Binder variants against a Bacillales DUF6036 domain-containing protein

The target is a DUF6036 domain-containing protein from Bacillales.

Target sequence: MNTVNEVMENFLMADQFIKQVFPNLDRLELVVVGGASFLLKGFDNKFTLDIDTITQLDSDVLDYLESFSINNASSEVITLSETYYERTVALPSQCKVLDLRMLCNEDLVLAKVGRSKRSDIDDILETGILYETNLELLNTIATELESKNYDNFKNKWEDFKRTVLYSFE

Starting minibinder sequence: MTKEEMIKENLALIRELLAEVMGQDAADKLMDFLDENKEIYEAAPDNELFLVMVKLFGKFVEEYQAMKRAEEAQ

Here is the predicted structure of the unmutated complex.
Amino acid sequence: MNTVNEVMENFLMADQFIKQVFPNLDRLELVVVGGASFLLKGFDNKFTLDIDTITQLDSDVLDYLESFSINNASSEVITLSETYYERTVALPSQCKVLDLRMLCNEDLVLAKVGRSKRSDIDDILETGILYETNLELLNTIATELESKNYDNFKNKWEDFKRTVLYSFE
Amino acid sequence: MTKEEMIKENLALIRELLAEVMGQDAADKLMDFLDENKEIYEAAPDNELFLVMVKLFGKFVEEYQAMKRAEEAQ
């Protein structure tokens, strides 16, 4: 998938049959992350194989959603503030059961810094997402994440500040 | 309801949805794809039939999107 339209087609298709498969499921909130979230935010230079979410899902619901390339593979390991949900942005759609949200830009950037694979840093640099982030808020959230002893986050954040943010500002 | 009747109803539902969301060309190609793979869903237990057909439908959507991207790149 490399367009907003393709990502939305997958959500719409999943939404149309989900009530028939799961009659007691009235609403399912999905928080979109990863490459699909960049596309949905309008950063159009990324291809993604899947739609990654951080929502806790029952195994049968997950199996159904995976038919439409929707998964929650990052949900157990993603670096997130305890208040990330309050900053999420609603994604308008015609879905009836699926209720779609995205991480805010600041939380998405820090999730990628927390992982710090080369592809994560390249995503931040190549998309230009930093031009659409509040750097004061970014630093505030990062201070929270440092205090929680996420896997080496303090060093990853200091390195990101030194190598990326210093020259960006 | 027989398995054959269930399959016919499921095909009509899936076709109608795809035509609405992705257009008639996608829906026509989907029917060919499902016919080519009918052994897969015909082998499914009755209580799993719809989910198996929905999984094949999802696979088709991915392949159709890839085809459309290739056409637009020309």

Structures and outcomes alike are computed predictions, not laboratory measurements.

Design 1 makes Q65W in binder helix 3, where Gln65 rests against target Glu6 and hydrogen bonds to its backbone and to target Glu9 and Asn10. The predicted effect on binding, judged against the starting design, is a reduction. Trp65 touches target Met1, Glu6 and Glu9 but loses the hydrogen bonds, which probably explains the decline. Binder Glu72 also comes near the like-charged target Glu6. The start remains the running best.

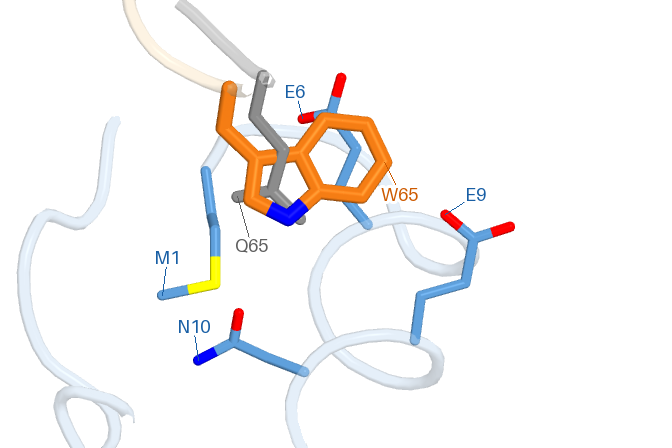
Q65W, with the old side chain in gray, the new one in orange, and target Met1, Glu6, Glu9 and Asn10 in blue. Throughout, dashed lines are the polar contacts of just the one model drawn; the text goes by what most predictions agree on, which may be fewer bonds.

Design 2 pairs V21Y in helix 1 with K55Q in helix 3. Binder Val21 touches target Met13, and Lys55 forms a salt bridge with target Asp63. With both mutations present, predicted binding appears diminished. Tyr21 adds a hydrogen bond to target Gln16, while Gln55 lies against target Ser67. Losing the charge pair is a plausible cause, though the mutations are not separated.

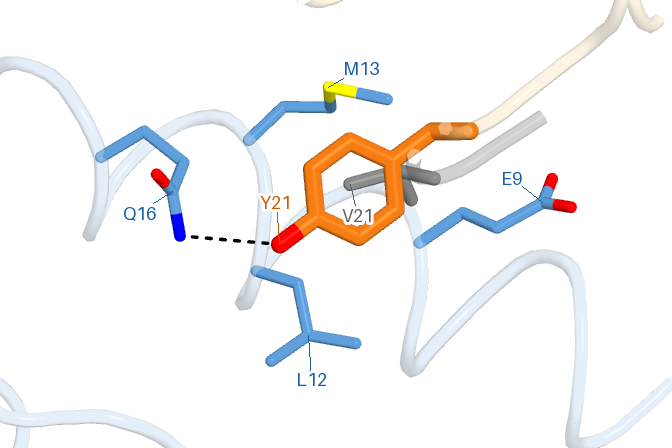
V21Y beside target Glu9, Leu12, Met13 and Gln16.

Design 3 combines L18W, at a helix 1 contact with target Met13, and Q65N, at the glutamine bonded to target Glu6, Glu9 and Asn10. Introduced into the binder, the pair gives a predicted affinity that is severely compromised. The binder cannot be placed reliably, so blaming either the bulkier ring or the shorter amide would be conjecture.

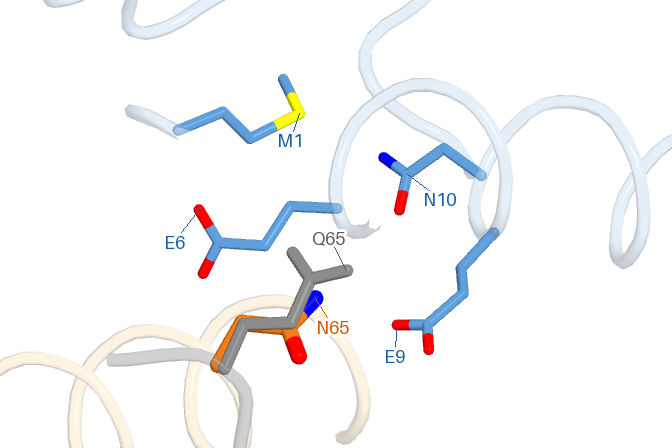
Q65N with target Met1, Glu6, Glu9 and Asn10.

Design 4 makes K55S and R69Q in helix 3. Lys55 pairs with target Asp63, while Arg69 touches target Asn2 and forms a salt bridge with target Glu6. The variant shows much poorer predicted binding. No dependable bound arrangement emerges, possibly because both acidic target residues lose their positive partners.

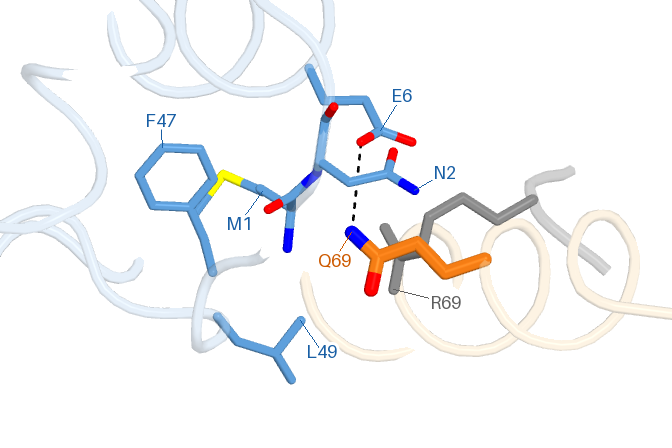
R69Q near target Met1, Asn2, Glu6, Phe47 and Leu49.

Design 5 joins I14V, at a helix 1 contact with target Phe17, to Q65N, at the hydrogen bonds to target Glu6, Glu9 and Asn10. Once both are in the sequence, affinity is expected to be lower. Val14 still meets target Phe17, but Asn65 only rests against target Glu6. Asparagine may be too short to make glutamine's hydrogen bonds, although I14V could also contribute.

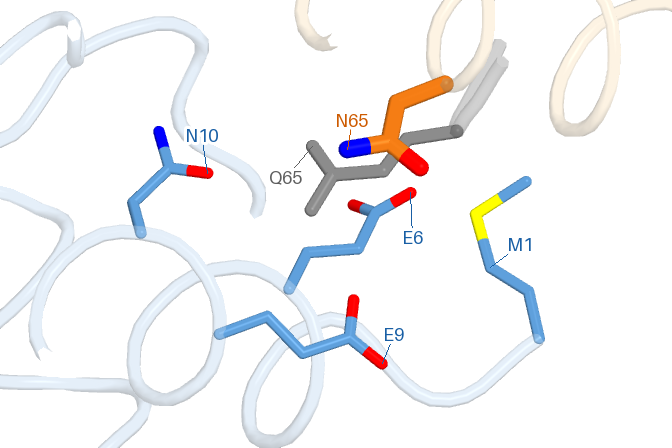
Q65N alongside target Met1, Glu6, Glu9 and Asn10.

Design 6 carries I14L and N47D. Ile14 sits against target Phe17, and Asn47 in helix 3 has no consistent target partner. The predicted change in binding is essentially none. Leu14 keeps the ring contact, as suits a similar hydrophobic side chain. Binder Val21 reaches target Glu9 and binder Val61 reaches target Met13, without evident benefit.

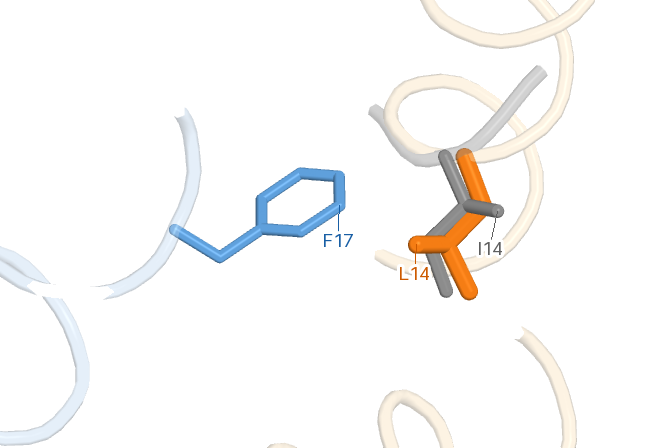
I14L beside target Phe17.

Design 7 makes L13F in helix 1, where Leu13 only grazes target Phe17 and Gln20. Judged against the running best, still the start, the predicted effect is neutral. Phe13 settles against target Phe17, but this apparently peripheral contact seems to add little.

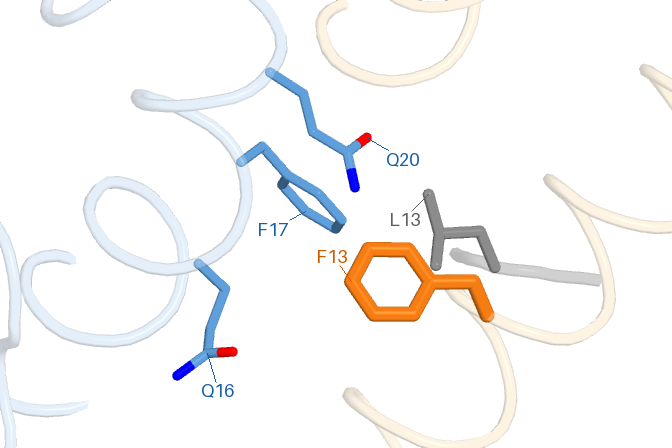
L13F with target Gln16, Phe17 and Gln20.

Design 8 makes I14M, replacing the isoleucine against target Phe17. In its presence, modelled binding appears enhanced. Met14 keeps that contact, and others appear: binder Val21 with target Glu9, binder Leu51 with target Val21, and binder Val61 with target Met13. Flexible methionine may let the helices seat better, though design 6 gains some of the same contacts without improving. I14M is carried forward in the new running best.

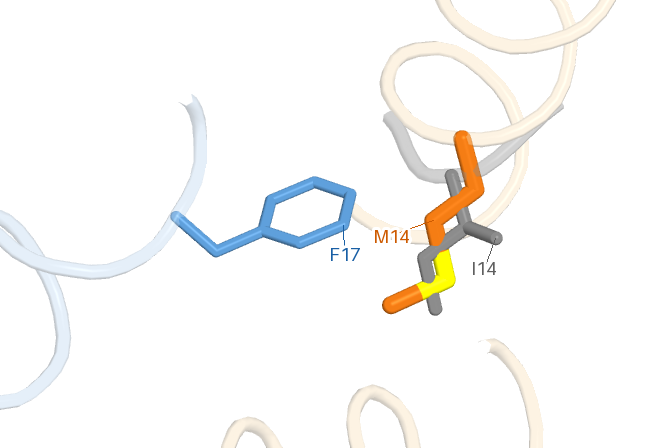
I14M next to target Phe17.

Design 9 combines K55L and F57Y in helix 3. Lys55 pairs with target Asp63, and Phe57 lies against target Met13, Phe17 and Phe68. Together the mutations give a computed affinity that is greatly compromised. The binder has no trustworthy placement. The missing charge, a hydroxyl pushed into a nonpolar patch, or both could be responsible.

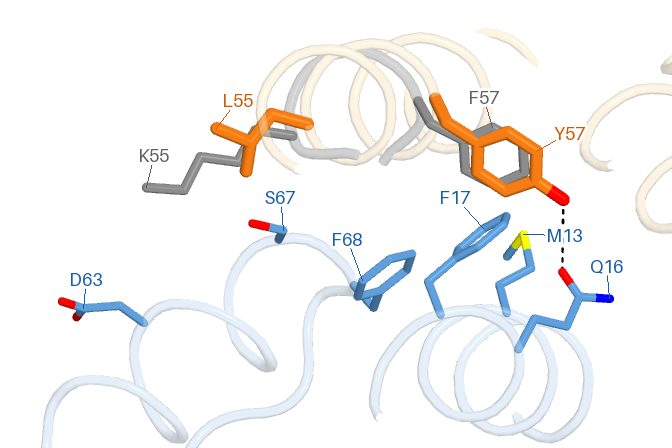
F57Y and K55L among target Met13, Gln16, Phe17, Asp63, Ser67 and Phe68.

Design 10 makes L17H in helix 1 and V61S in helix 3. Leu17 covers target Met13, Gln16 and Phe17, and Val61 also touches that methionine. The variant shows poorer predicted binding. His17 loses target Met13, while Ser61 stays against it. Polar side chains probably suit this hydrophobic surface less well, but their separate costs are unknown.

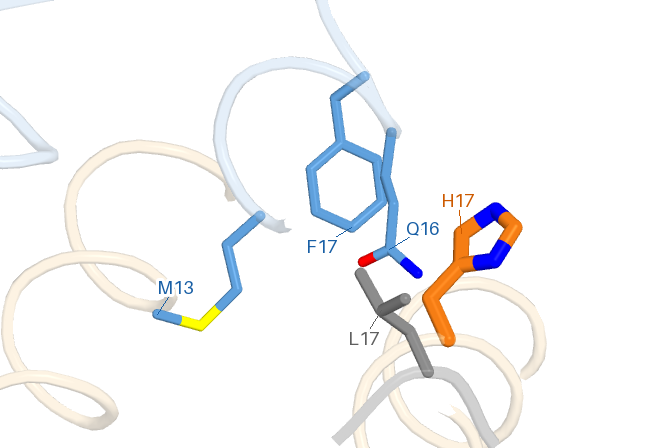
L17H with target Met13, Gln16 and Phe17.

Design 11 makes L17V and V61L, changing the same residues around target Met13. With these in the sequence, affinity is expected to be higher. Val17 keeps target Gln16 and Phe17 but leaves Met13, while Leu61 spans target Asn10 and Met13. Shifting hydrophobic bulk from helix 1 to helix 3 may improve the fit, though neither mutation can take the credit alone. Both join I14M in the running best.

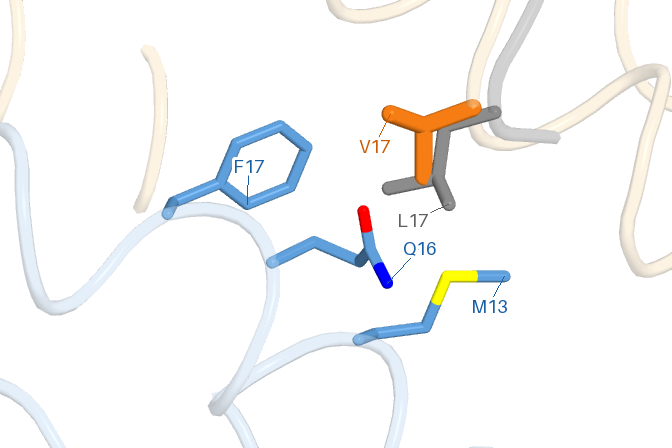
L17V beside target Met13, Gln16 and Phe17.

Design 12 repeats L13F in this background, where Leu13 already rests on target Phe17. The computed change in binding is negligible. Phe13 has the same partner, suggesting that an aromatic ring offers nothing over leucine here.

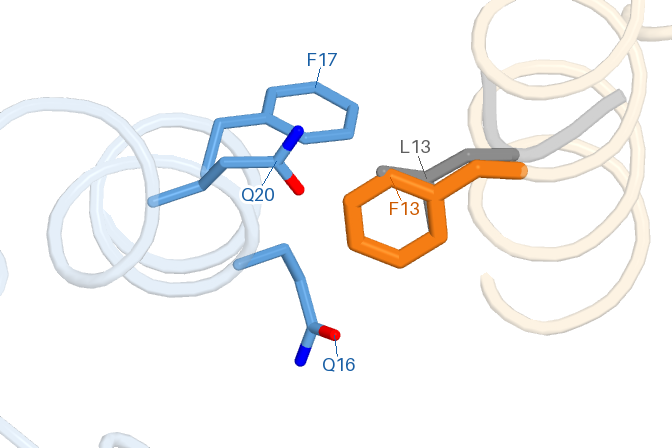
L13F near target Gln16, Phe17 and Gln20.

Design 13 carries V17A and V21M. Binder Val17 touches target Gln16 and Phe17, and binder Val21 touches target Leu12 and Met13. The predicted effect, relative to the running best, is neutral. Ala17 adds target Met13 and Met21 adds target Glu9, while binder Met22 loses target Met13. These shifts may offset each other, and neither mutation is kept.

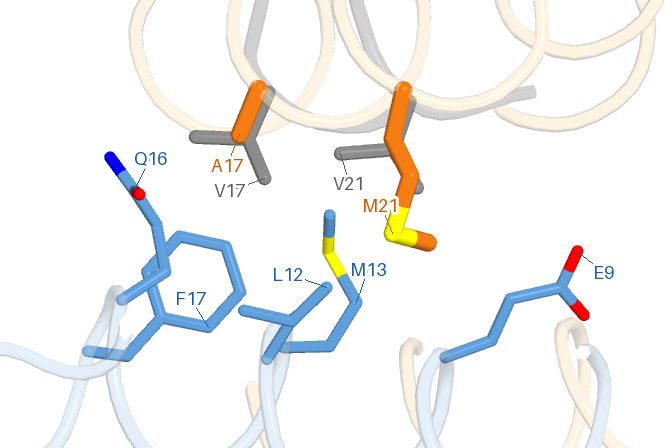
V17A and V21M with target Glu9, Leu12, Met13, Gln16 and Phe17.

Design 14 makes K55L alone, at the salt bridge to target Asp63. In its presence, predicted binding appears sharply diminished. Leu55 merely brushes target Ser67 and cannot pair with an acid. This points to the salt bridge as an anchor, consistent with the declines in every earlier design that replaces Lys55.

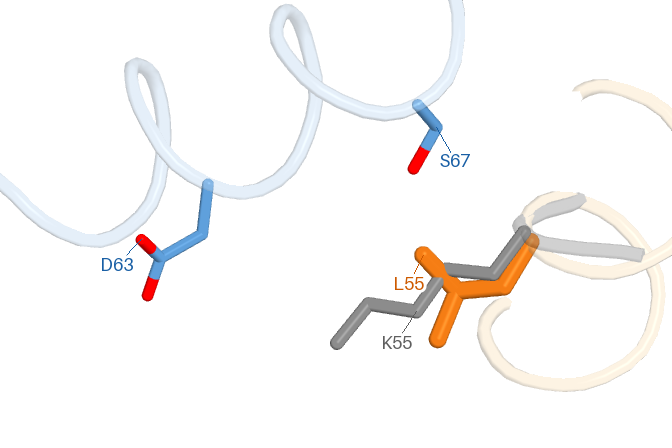
K55L beside target Asp63 and Ser67.

Design 15 makes F57V, replacing the ring that meets target Met13, Phe17 and Phe68. Introduced into the binder, it gives an improved predicted affinity. Val57 only skims target Met13 and Phe17, while binder Val17 gains contact with that methionine and binder Met22 loses it. The contacts do not explain the gain, although a smaller residue may relieve crowding. F57V joins the running best.

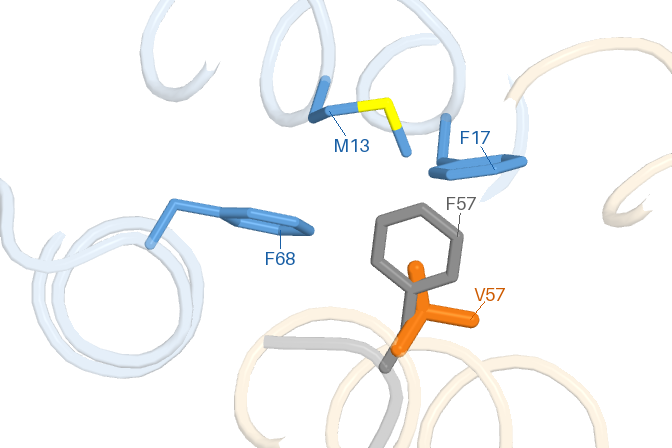
F57V with target Met13, Phe17 and Phe68.

Design 16 makes V21F, where binder Val21 lies against target Leu12 and Met13. The variant shows essentially unchanged predicted binding. Phe21 also reaches target Gln16, and binder Leu61 picks up target Glu9. The site seems to accommodate extra bulk without rewarding it.

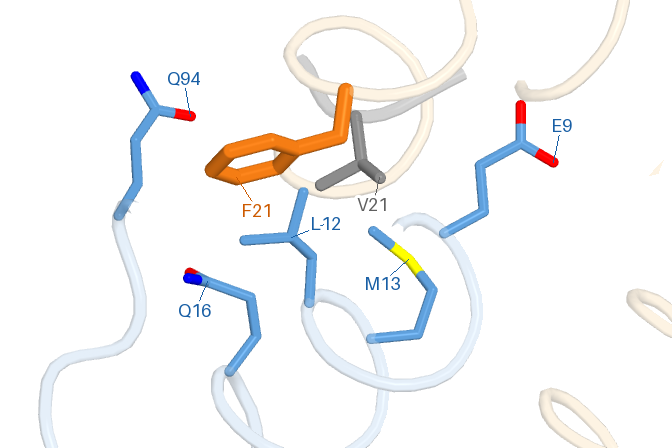
V21F near target Glu9, Leu12, Met13, Gln16 and Gln94.

Design 17 combines M22L and L61Y. Met22 in helix 1 touches target Glu9, and Leu61 touches target Asn10 and Met13. Once both mutations are in place, affinity is expected to be lower. Leu22 keeps its partner, while Tyr61 hydrogen bonds to target Glu9 but leaves target Met13. Binder Val17 also loses that methionine, and binder Gln65 loses its bond to target Asn10. The large polar ring may disturb its neighbors, though its effect is not isolated.

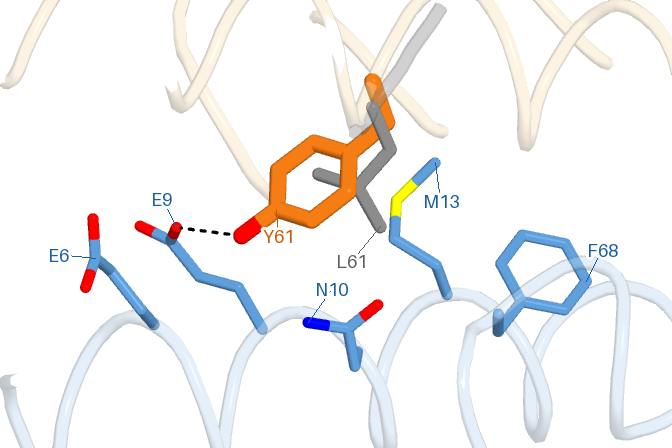
L61Y among target Glu6, Glu9, Asn10, Met13 and Phe68.

Design 18 makes M22V at the binder methionine touching target Glu9. The predicted change in binding is about nil. Val22 retains the contact, suggesting that a long side chain is unnecessary here. The running best stays as it is.

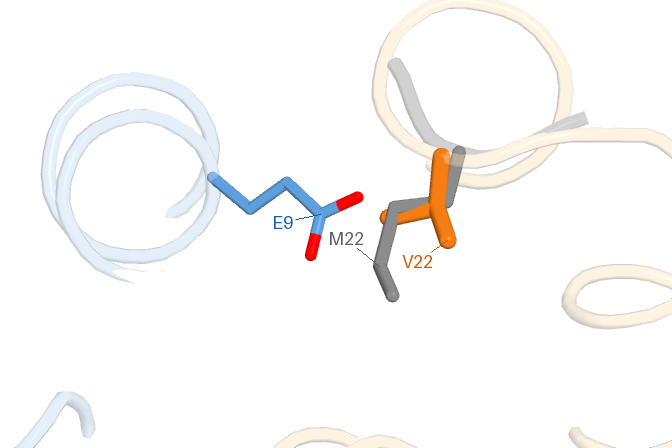
M22V beside target Glu9.

The overall best is design 15, which carries I14M, L17V, F57V and V61L and ranks far above the start in predicted binding.

Its sequence: MTKEEMIKENLALMREVLAEVMGQDAADKLMDFLDENKEIYEAAPDNELFLVMVKLVGKFLEEYQAMKRAEEAQ

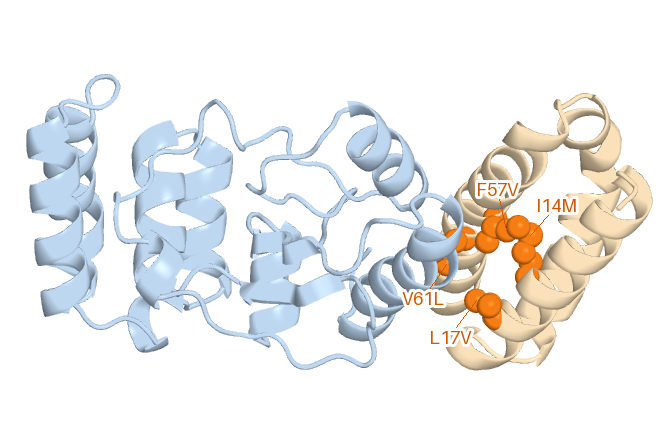
The final complex, with the target in pale blue, the binder in pale orange, and side chains that differ from the start as orange spheres.

The predictions favor a binder that covers the target's hydrophobic patch around Met13 and Phe17 with well-fitted nonpolar side chains. Binder helix 1 supplies Leu13, Met14, Val17, Leu18 and Val21, with methionine preferred at position 14. Helix 3 adds Leu61, favored together with Val17, and does better with valine than phenylalanine at position 57. Binder Phe50, Leu51 and Val54 extend the coverage to target Val21, Tyr64 and Phe68, but their alternatives are untested.

Around this patch, the predictions favor specific polar partners: positive Lys55 for target Asp63, the long amide of Gln65 for target Glu6, Glu9 and Asn10, and probably Arg69 for target Glu6. Replacing Lys55 or Gln65 is the clearest thing to avoid. Polar residues at binder positions 17 and 61, and tryptophan at 18, also look unfavorable, though only from paired mutations. Binder positions 13, 21 and 22 tolerate other hydrophobic residues without predicted gain, so fit and matching chemistry appear to matter more than added bulk.